The target is a glutathione-dependent formaldehyde-activating protein, GFA, from Alphaproteobacteria. The site is a patch of strands and flanking loops, where nonpolar side chains lie among charged groups and exposed backbone.

Target sequence: MAAMGFRHQAETEIKDMPGANLITGGCLCGKRRYAFKGPPSHVGYCHCSMCRRATGGPFAVLVRTEKLSVQWSAPPALYRSSPIAVRGFCPDCGSPLFLQYDDDPRLRFTAGTLDRPDGLAPTDHYGVESRLPWDDSGPGLPAEETKERF

The starting design, a 92-residue minibinder: NEFYELLKGFSKEELIEMAKEFFIEEGLIGENVEEVLRRNDEETARKILAFLYKAFAEYAEGEAEEEDKEAKKLLKKLDKLMKKAEKKLKKQ

Structure prediction before any mutation:
Amino acid sequence: MAAMGFRHQAETEIKDMPGANLITGGCLCGKRRYAFKGPPSHVGYCHCSMCRRATGGPFAVLVRTEKLSVQWSAPPALYRSSPIAVRGFCPDCGSPLFLQYDDDPRLRFTAGTLDRPDGLAPTDHYGVESRLPWDDSGPGLPAEETKERF
Amino acid sequence: NEFYELLKGFSKEELIEMAKEFFIEEGLIGENVEEVLRRNDEETARKILAFLYKAFAEYAEGEAEEEDKEAKKLLKKLDKLMKKAEKKLKKQ
């Protein structure tokens, strides 16, 4: 009874807030804007060295959504960052926008380029073998090393 | 973008006020959209705002086909906004 009622109530409440479910963002200069229907399928920390280099931060926070659901104001530029991944960015201002693995139908947007990131907290850590020793973000969350093989 | 054409009659300050009325007061986008518009020139701000209206209109139309009543309210607000924009262009 309670579990069934909870699931129905939660699903109804999510669907009754369609405006709050559209997630938007963009680059620093405004020339590359994106929008997609939320909620994202995952939000997580990525500590891998490539995410740090690509974003310039001590880690990335990546927000995952279906690639085909994303609307763009203009197409981003792409950089092949590894044999299995490309990264989207603004060619005019350099803002890193997303990570995409080959043959994956999902994109992983940089949380710092979202218009309203405050409601999308990460749930776990990935790539922790490269985590900076002075970083104490996201305490108590599940943690995992990278699994990519080249 | 049909929204872009309707927005040609607006100054940057008017574009910012439209965004505040539609997006911020309704809680659709955070208050940082105002800063995004302000830090860009008028033409870029117009393009940003036109993209946002288009994205929300398409989203709301999809949800309204599933009989979502909040999406129908959003479409009515969009329609009223666009009719005001059309009247402003014709009188300028």

The binder lays helix 4 across target strand residues L22, T24 and R33 to K37, while helix 3 and the loop before it reach the target loops around L28 and D115. All structures here are modelled, so read every effect on binding as a prediction rather than a measurement. Each candidate is built on the running best, initially the starting design.

The first candidate carries F51→L. Binder F51, in helix 4, rests against target R33, Y34, A35, Q71, W72 and S73. With leucine there, predicted binding deteriorates sharply versus the running best. No reliable complex emerges, but leucine probably cannot cover the surface that the flat ring spans.

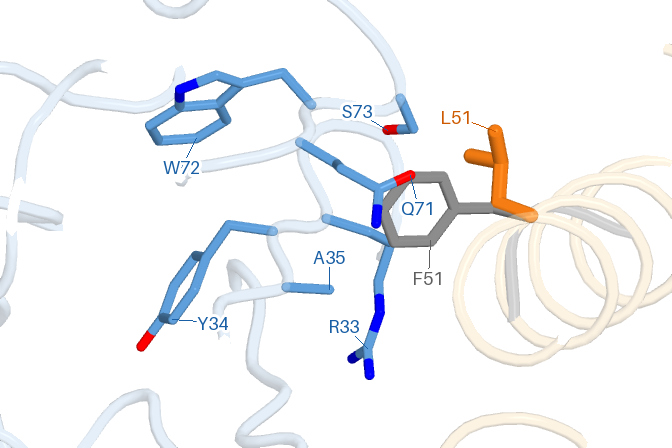
F51→L laid onto the earlier pose, with the old side chain gray, the new one orange, and target R33, Y34, A35, Q71, W72 and S73 blue. Throughout, dashed lines are the polar contacts of just the one model drawn; some don't hold up in repeat predictions, and the text doesn't count them.

One turn along, A55→P replaces an alanine that grazes target L22, A35 and Q71. The predicted affinity, set against the running best, comes out behind. The binder's placement is uncertain. Proline lacks the amide hydrogen that a helix uses for backbone bonding, so it may distort helix 4.

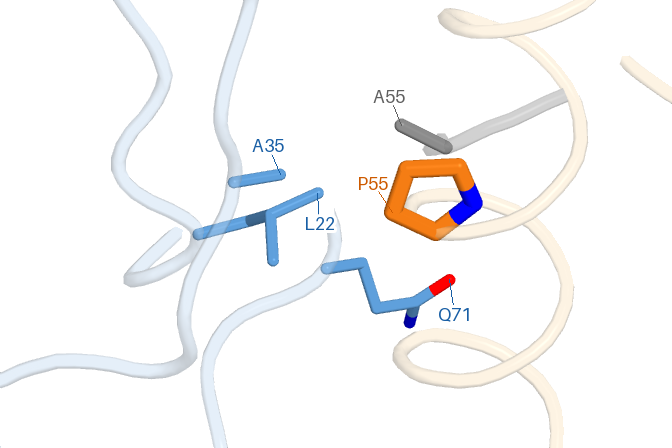
A55→P beside target L22, A35 and Q71.

The next candidate combines A55→P with Y59→V. Binder Y59, also in helix 4, hydrogen-bonds to the backbone of target P18 and lies against P18, G19, L22 and K37. Were the binder to take on both, the expected result would be a loss of binding. Binder P55 settles against target L22 and A35, and binder E58 bonds to target Q71, but V59 only brushes target L22. These gains apparently cannot repay a proline in the helix and the loss of tyrosine's reach.

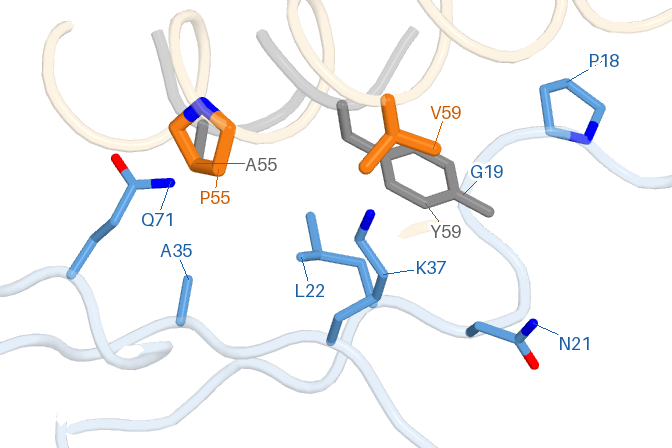
Y59→V and A55→P near target P18, L22, A35, K37 and Q71.

Now take G30→Y, I48→D, A55→H and Y59→W together. Binder G30, in a loop, skims target R116, and binder I48, in helix 4, presses on target G30 and R33. Binder A55 and Y59 sit as described. Modelled binding deteriorates greatly, and no dependable pose is found. A charge at a packing position and added bulk elsewhere are both plausible causes.

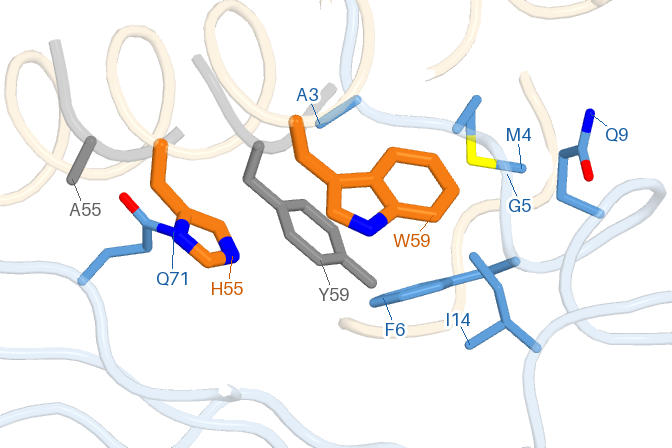
Y59→W and A55→H with target residues including M4, F6, Q9, I14 and Q71.

I48→W and A55→H put rings where the binder meets target G30 and R33 and grazes target A35. This variant's computed affinity comes out far behind the running best. There is no trustworthy complex to inspect, though the larger side chains may hold the helix off the strands.

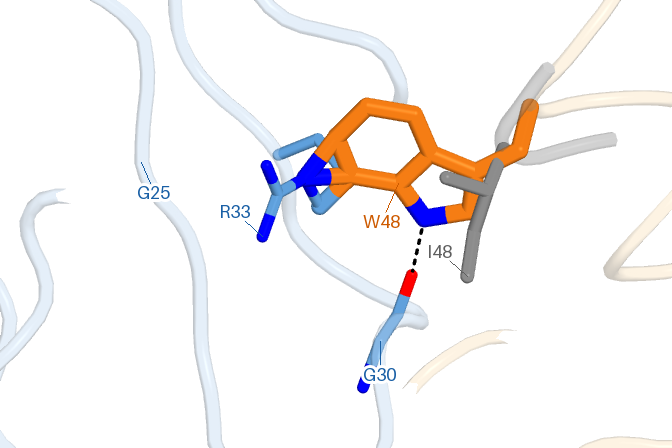
I48→W with target G25, G30 and R33.

F51→Y adds a single hydroxyl to the ring that lies between target R33 and S73. Adopting it would bring a large predicted loss of binding, with no settled pose. Since leucine also fares badly, this patch seems to select for phenylalanine's shape, with no room or no partner for a polar tip.

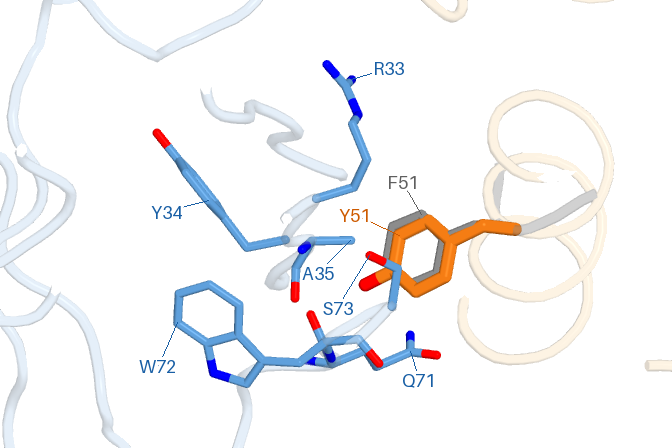
F51→Y laid onto the earlier pose, among target R33 to A35 and Q71 to S73.

L28→F alters a binder loop residue resting on target G19, and comes paired with F51→L at the patch just discussed. Predicted binding deteriorates versus the running best. The drop is smaller than with F51→L alone, so binder F28 may compensate in part, but without a reliable pose we cannot say how.

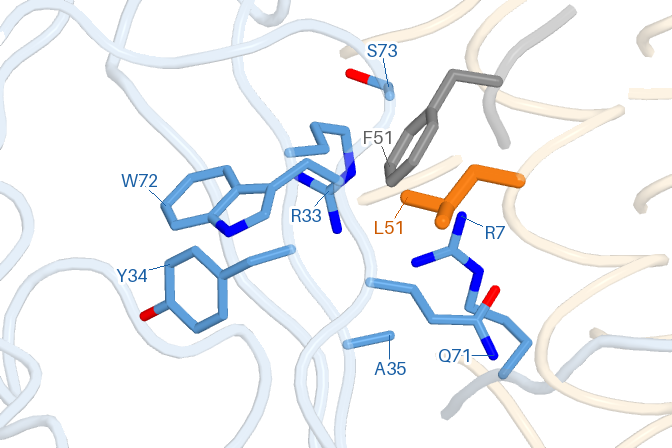
F51→L with target R7, R33 to A35 and Q71 to S73.

E31→D shortens an acidic binder loop residue that has no steady contact with the target. Its predicted affinity comes out ahead, and this candidate becomes the running best. Binder D31 makes no steady contact either, although the pose shifts. The contacts do not explain the gain; a change in the loop's preferred shape is one possibility.

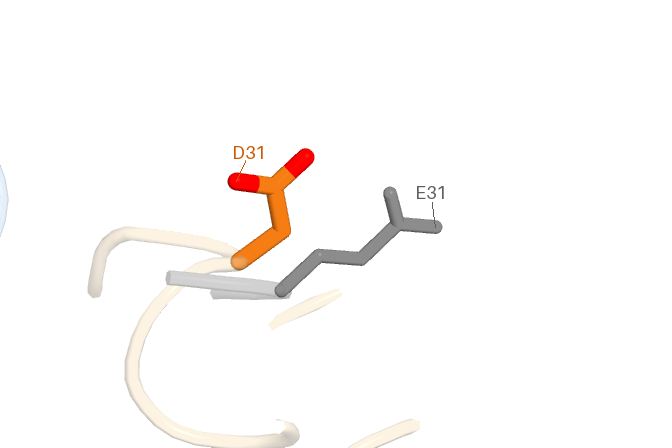
E31→D, with no target residue near enough to draw.

With D31 in place, consider I29→V and T44→E. Binder I29, in the same loop, lightly touches target T24, D115 and R116, and binder T44, in helix 4, just reaches target K31. The expected result is an improvement in binding, and both replacements are carried forward. V29 keeps the light contacts, while E44 lies against target K31. Binder N32 gains a hydrogen bond to target D115, and binder L52 eases off target T24. An acid beside a lysine is plausibly favorable, but neither replacement is tested alone.

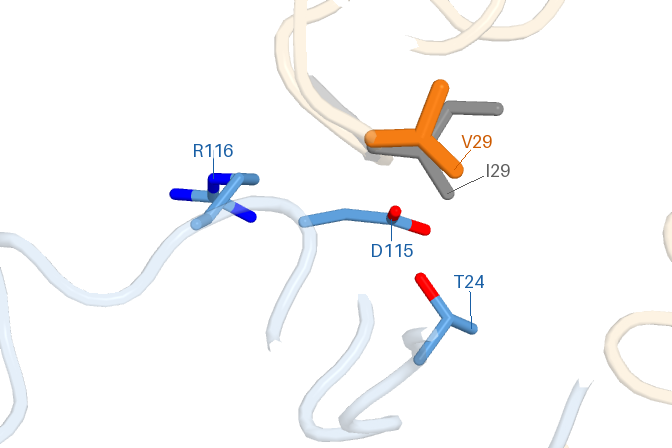
I29→V near target T24, D115 and R116.

Next come N32→D, I48→M, A55→K and E70→D. Binder N32 bonds to target D115, I48 and A55 keep their earlier contacts, and binder E70, in helix 5, rests on target G19. Computed binding deteriorates steeply versus the running best. In a shifted pose, M48 retains isoleucine's partners, K55 bonds to target Q71 and D70 meets target P18. However, D32 hardly reaches target D115, and binder R39 loses its bond to the backbone of target L28. Repulsion between the aspartates and crowding by the lysine could each contribute.

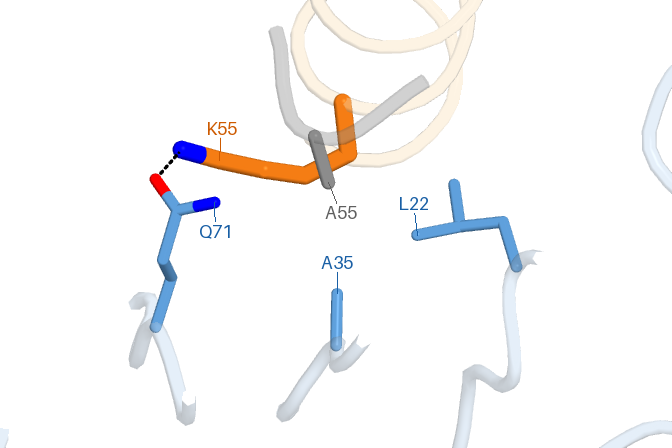
A55→K beside target L22, A35 and Q71.

V33→K changes a helix 3 residue that skims target R33 and D115, and is joined by F51→Y over the patch around target A35. The predicted affinity comes out far behind, and the complex is poorly defined. F51→Y was already costly alone, so this says little about the lysine.

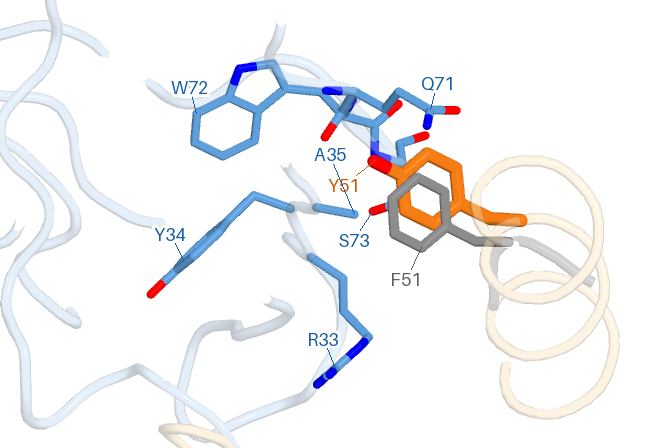
F51→Y laid onto the earlier pose, facing target R33, Y34, A35, Q71, W72 and S73.

Another candidate brings V33→M, L52→D, F56→H and E67→G. Binder V33 and L52 both lightly touch target R33. Binder F56, in helix 4, covers target A20, L22 and T24, while binder E67, in a loop, has no steady partner. Taking on all four yields a predicted improvement in binding, making this the running best. M33 now leans on target R33, and D52 forms a salt bridge with it, despite lying near the like charge of target D115. H56 keeps contact with target L22.

The pose also shifts: the backbones of binder L28 and G30 bond to target T24 and D115 respectively, binder N40 bonds to target K31, and binder N32 loses its bond to target D115. Arginine offers both a nonpolar stem and a charged tip, and engaging both may explain the gain, though the credit belongs to the whole set.

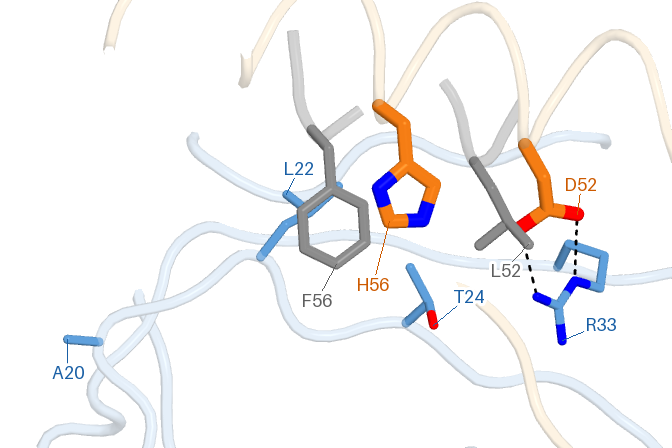
F56→H and L52→D with target A20, L22, T24 and R33.

R39→M and K54→R follow. Binder R39, in helix 3, bonds to the backbone of target L28, and binder K54, in helix 4, grazes target Q71. Modelled binding deteriorates versus the running best. M39 rests on target C29, and R54 finds no steady partner. Methionine's side chain cannot donate the lost hydrogen bond, which may be part of the cost.

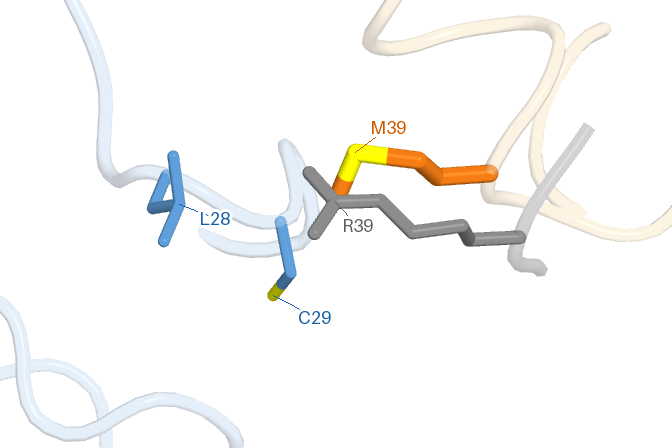
R39→M beside target L28 and C29.

Now consider R39→N, H56→Y, A57→L and E65→K. Binder R39 holds that same backbone bond, binder H56 touches target L22, and the other two, in helix 4, make no steady contact. The predicted affinity comes out about even, so the running best stays. N39 loses touch with the target, whereas Y56 spreads over target G19, L22 and T24 and bonds to target R116. Binder D52 is also no longer close to target D115. Gains and losses may be cancelling.

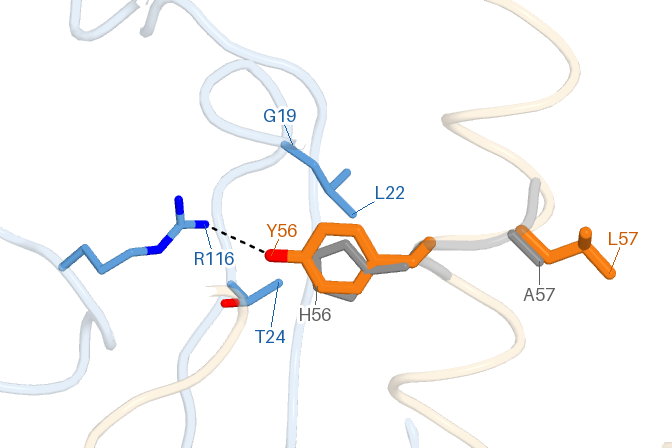
H56→Y and A57→L with target G19, L22, T24 and R116.

V36→K, R39→V, N40→Y and Y59→S alter two regions. Binder V36, in helix 3, skims target L28 to G30, binder R39 bonds to target L28, and binder N40, in a loop, bonds to target C29 and K31. Binder Y59 now bonds to the backbone of target A20 and lies on target N21, L22 and K37. Were the binder to adopt these, the expected result would be a large loss of binding. K36 and Y40 make backbone bonds along the target loop from C27 to K31, but V39 loses contact and S59 keeps only target L22. Binder G27 and L28 also lose their backbone bonds. New bonds in one region apparently cannot make up for losses across the others.

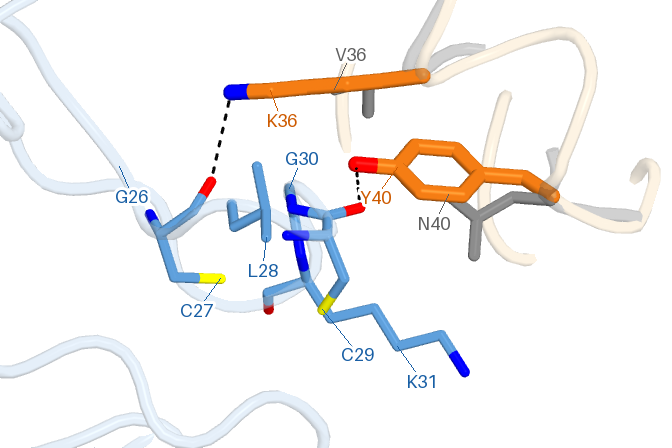
N40→Y and V36→K along target G26 to K31, with the old binder laid onto the new pose.

The best design overall carries I29→V, E31→D, V33→M, T44→E, L52→D, F56→H and E67→G. It is predicted to bind far better than the starting design, with a confidently modelled interface.

Final sequence: NEFYELLKGFSKEELIEMAKEFFIEEGLVGDNMEEVLRRNDEEEARKILAFDYKAHAEYAEGEAEEGDKEAKKLLKKLDKLMKKAEKKLKKQ

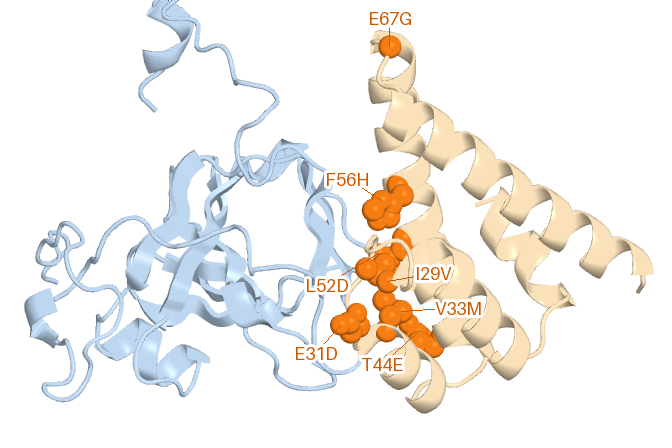
The final complex, with the target pale blue, the binder pale orange and the side chains that differ from the start as orange spheres.

The predictions favor a binder whose helix 4 carries phenylalanine at 51, the clearest preference, since leucine and tyrosine each cost heavily alone. Around it, on evidence from combined replacements, they favor nonpolar isoleucine at 48, small alanine at 55, a ring at 56 over target L22, and tyrosine at 59. Acids face the target's basic residues: binder E44, D52 and E63 meet target K31, R33 and K37 respectively, with binder M33 also against target R33. Hydrogen bonds secure the edges, from the backbone of binder G27, L28 and G30 and from polar residues at binder 39 and 40, while aspartate at binder 31 helps without steady contact. The predictions argue against proline in helix 4 and, more tentatively, against bulk at binder 48 or 55, acids at 32 or 48, and short side chains at 59.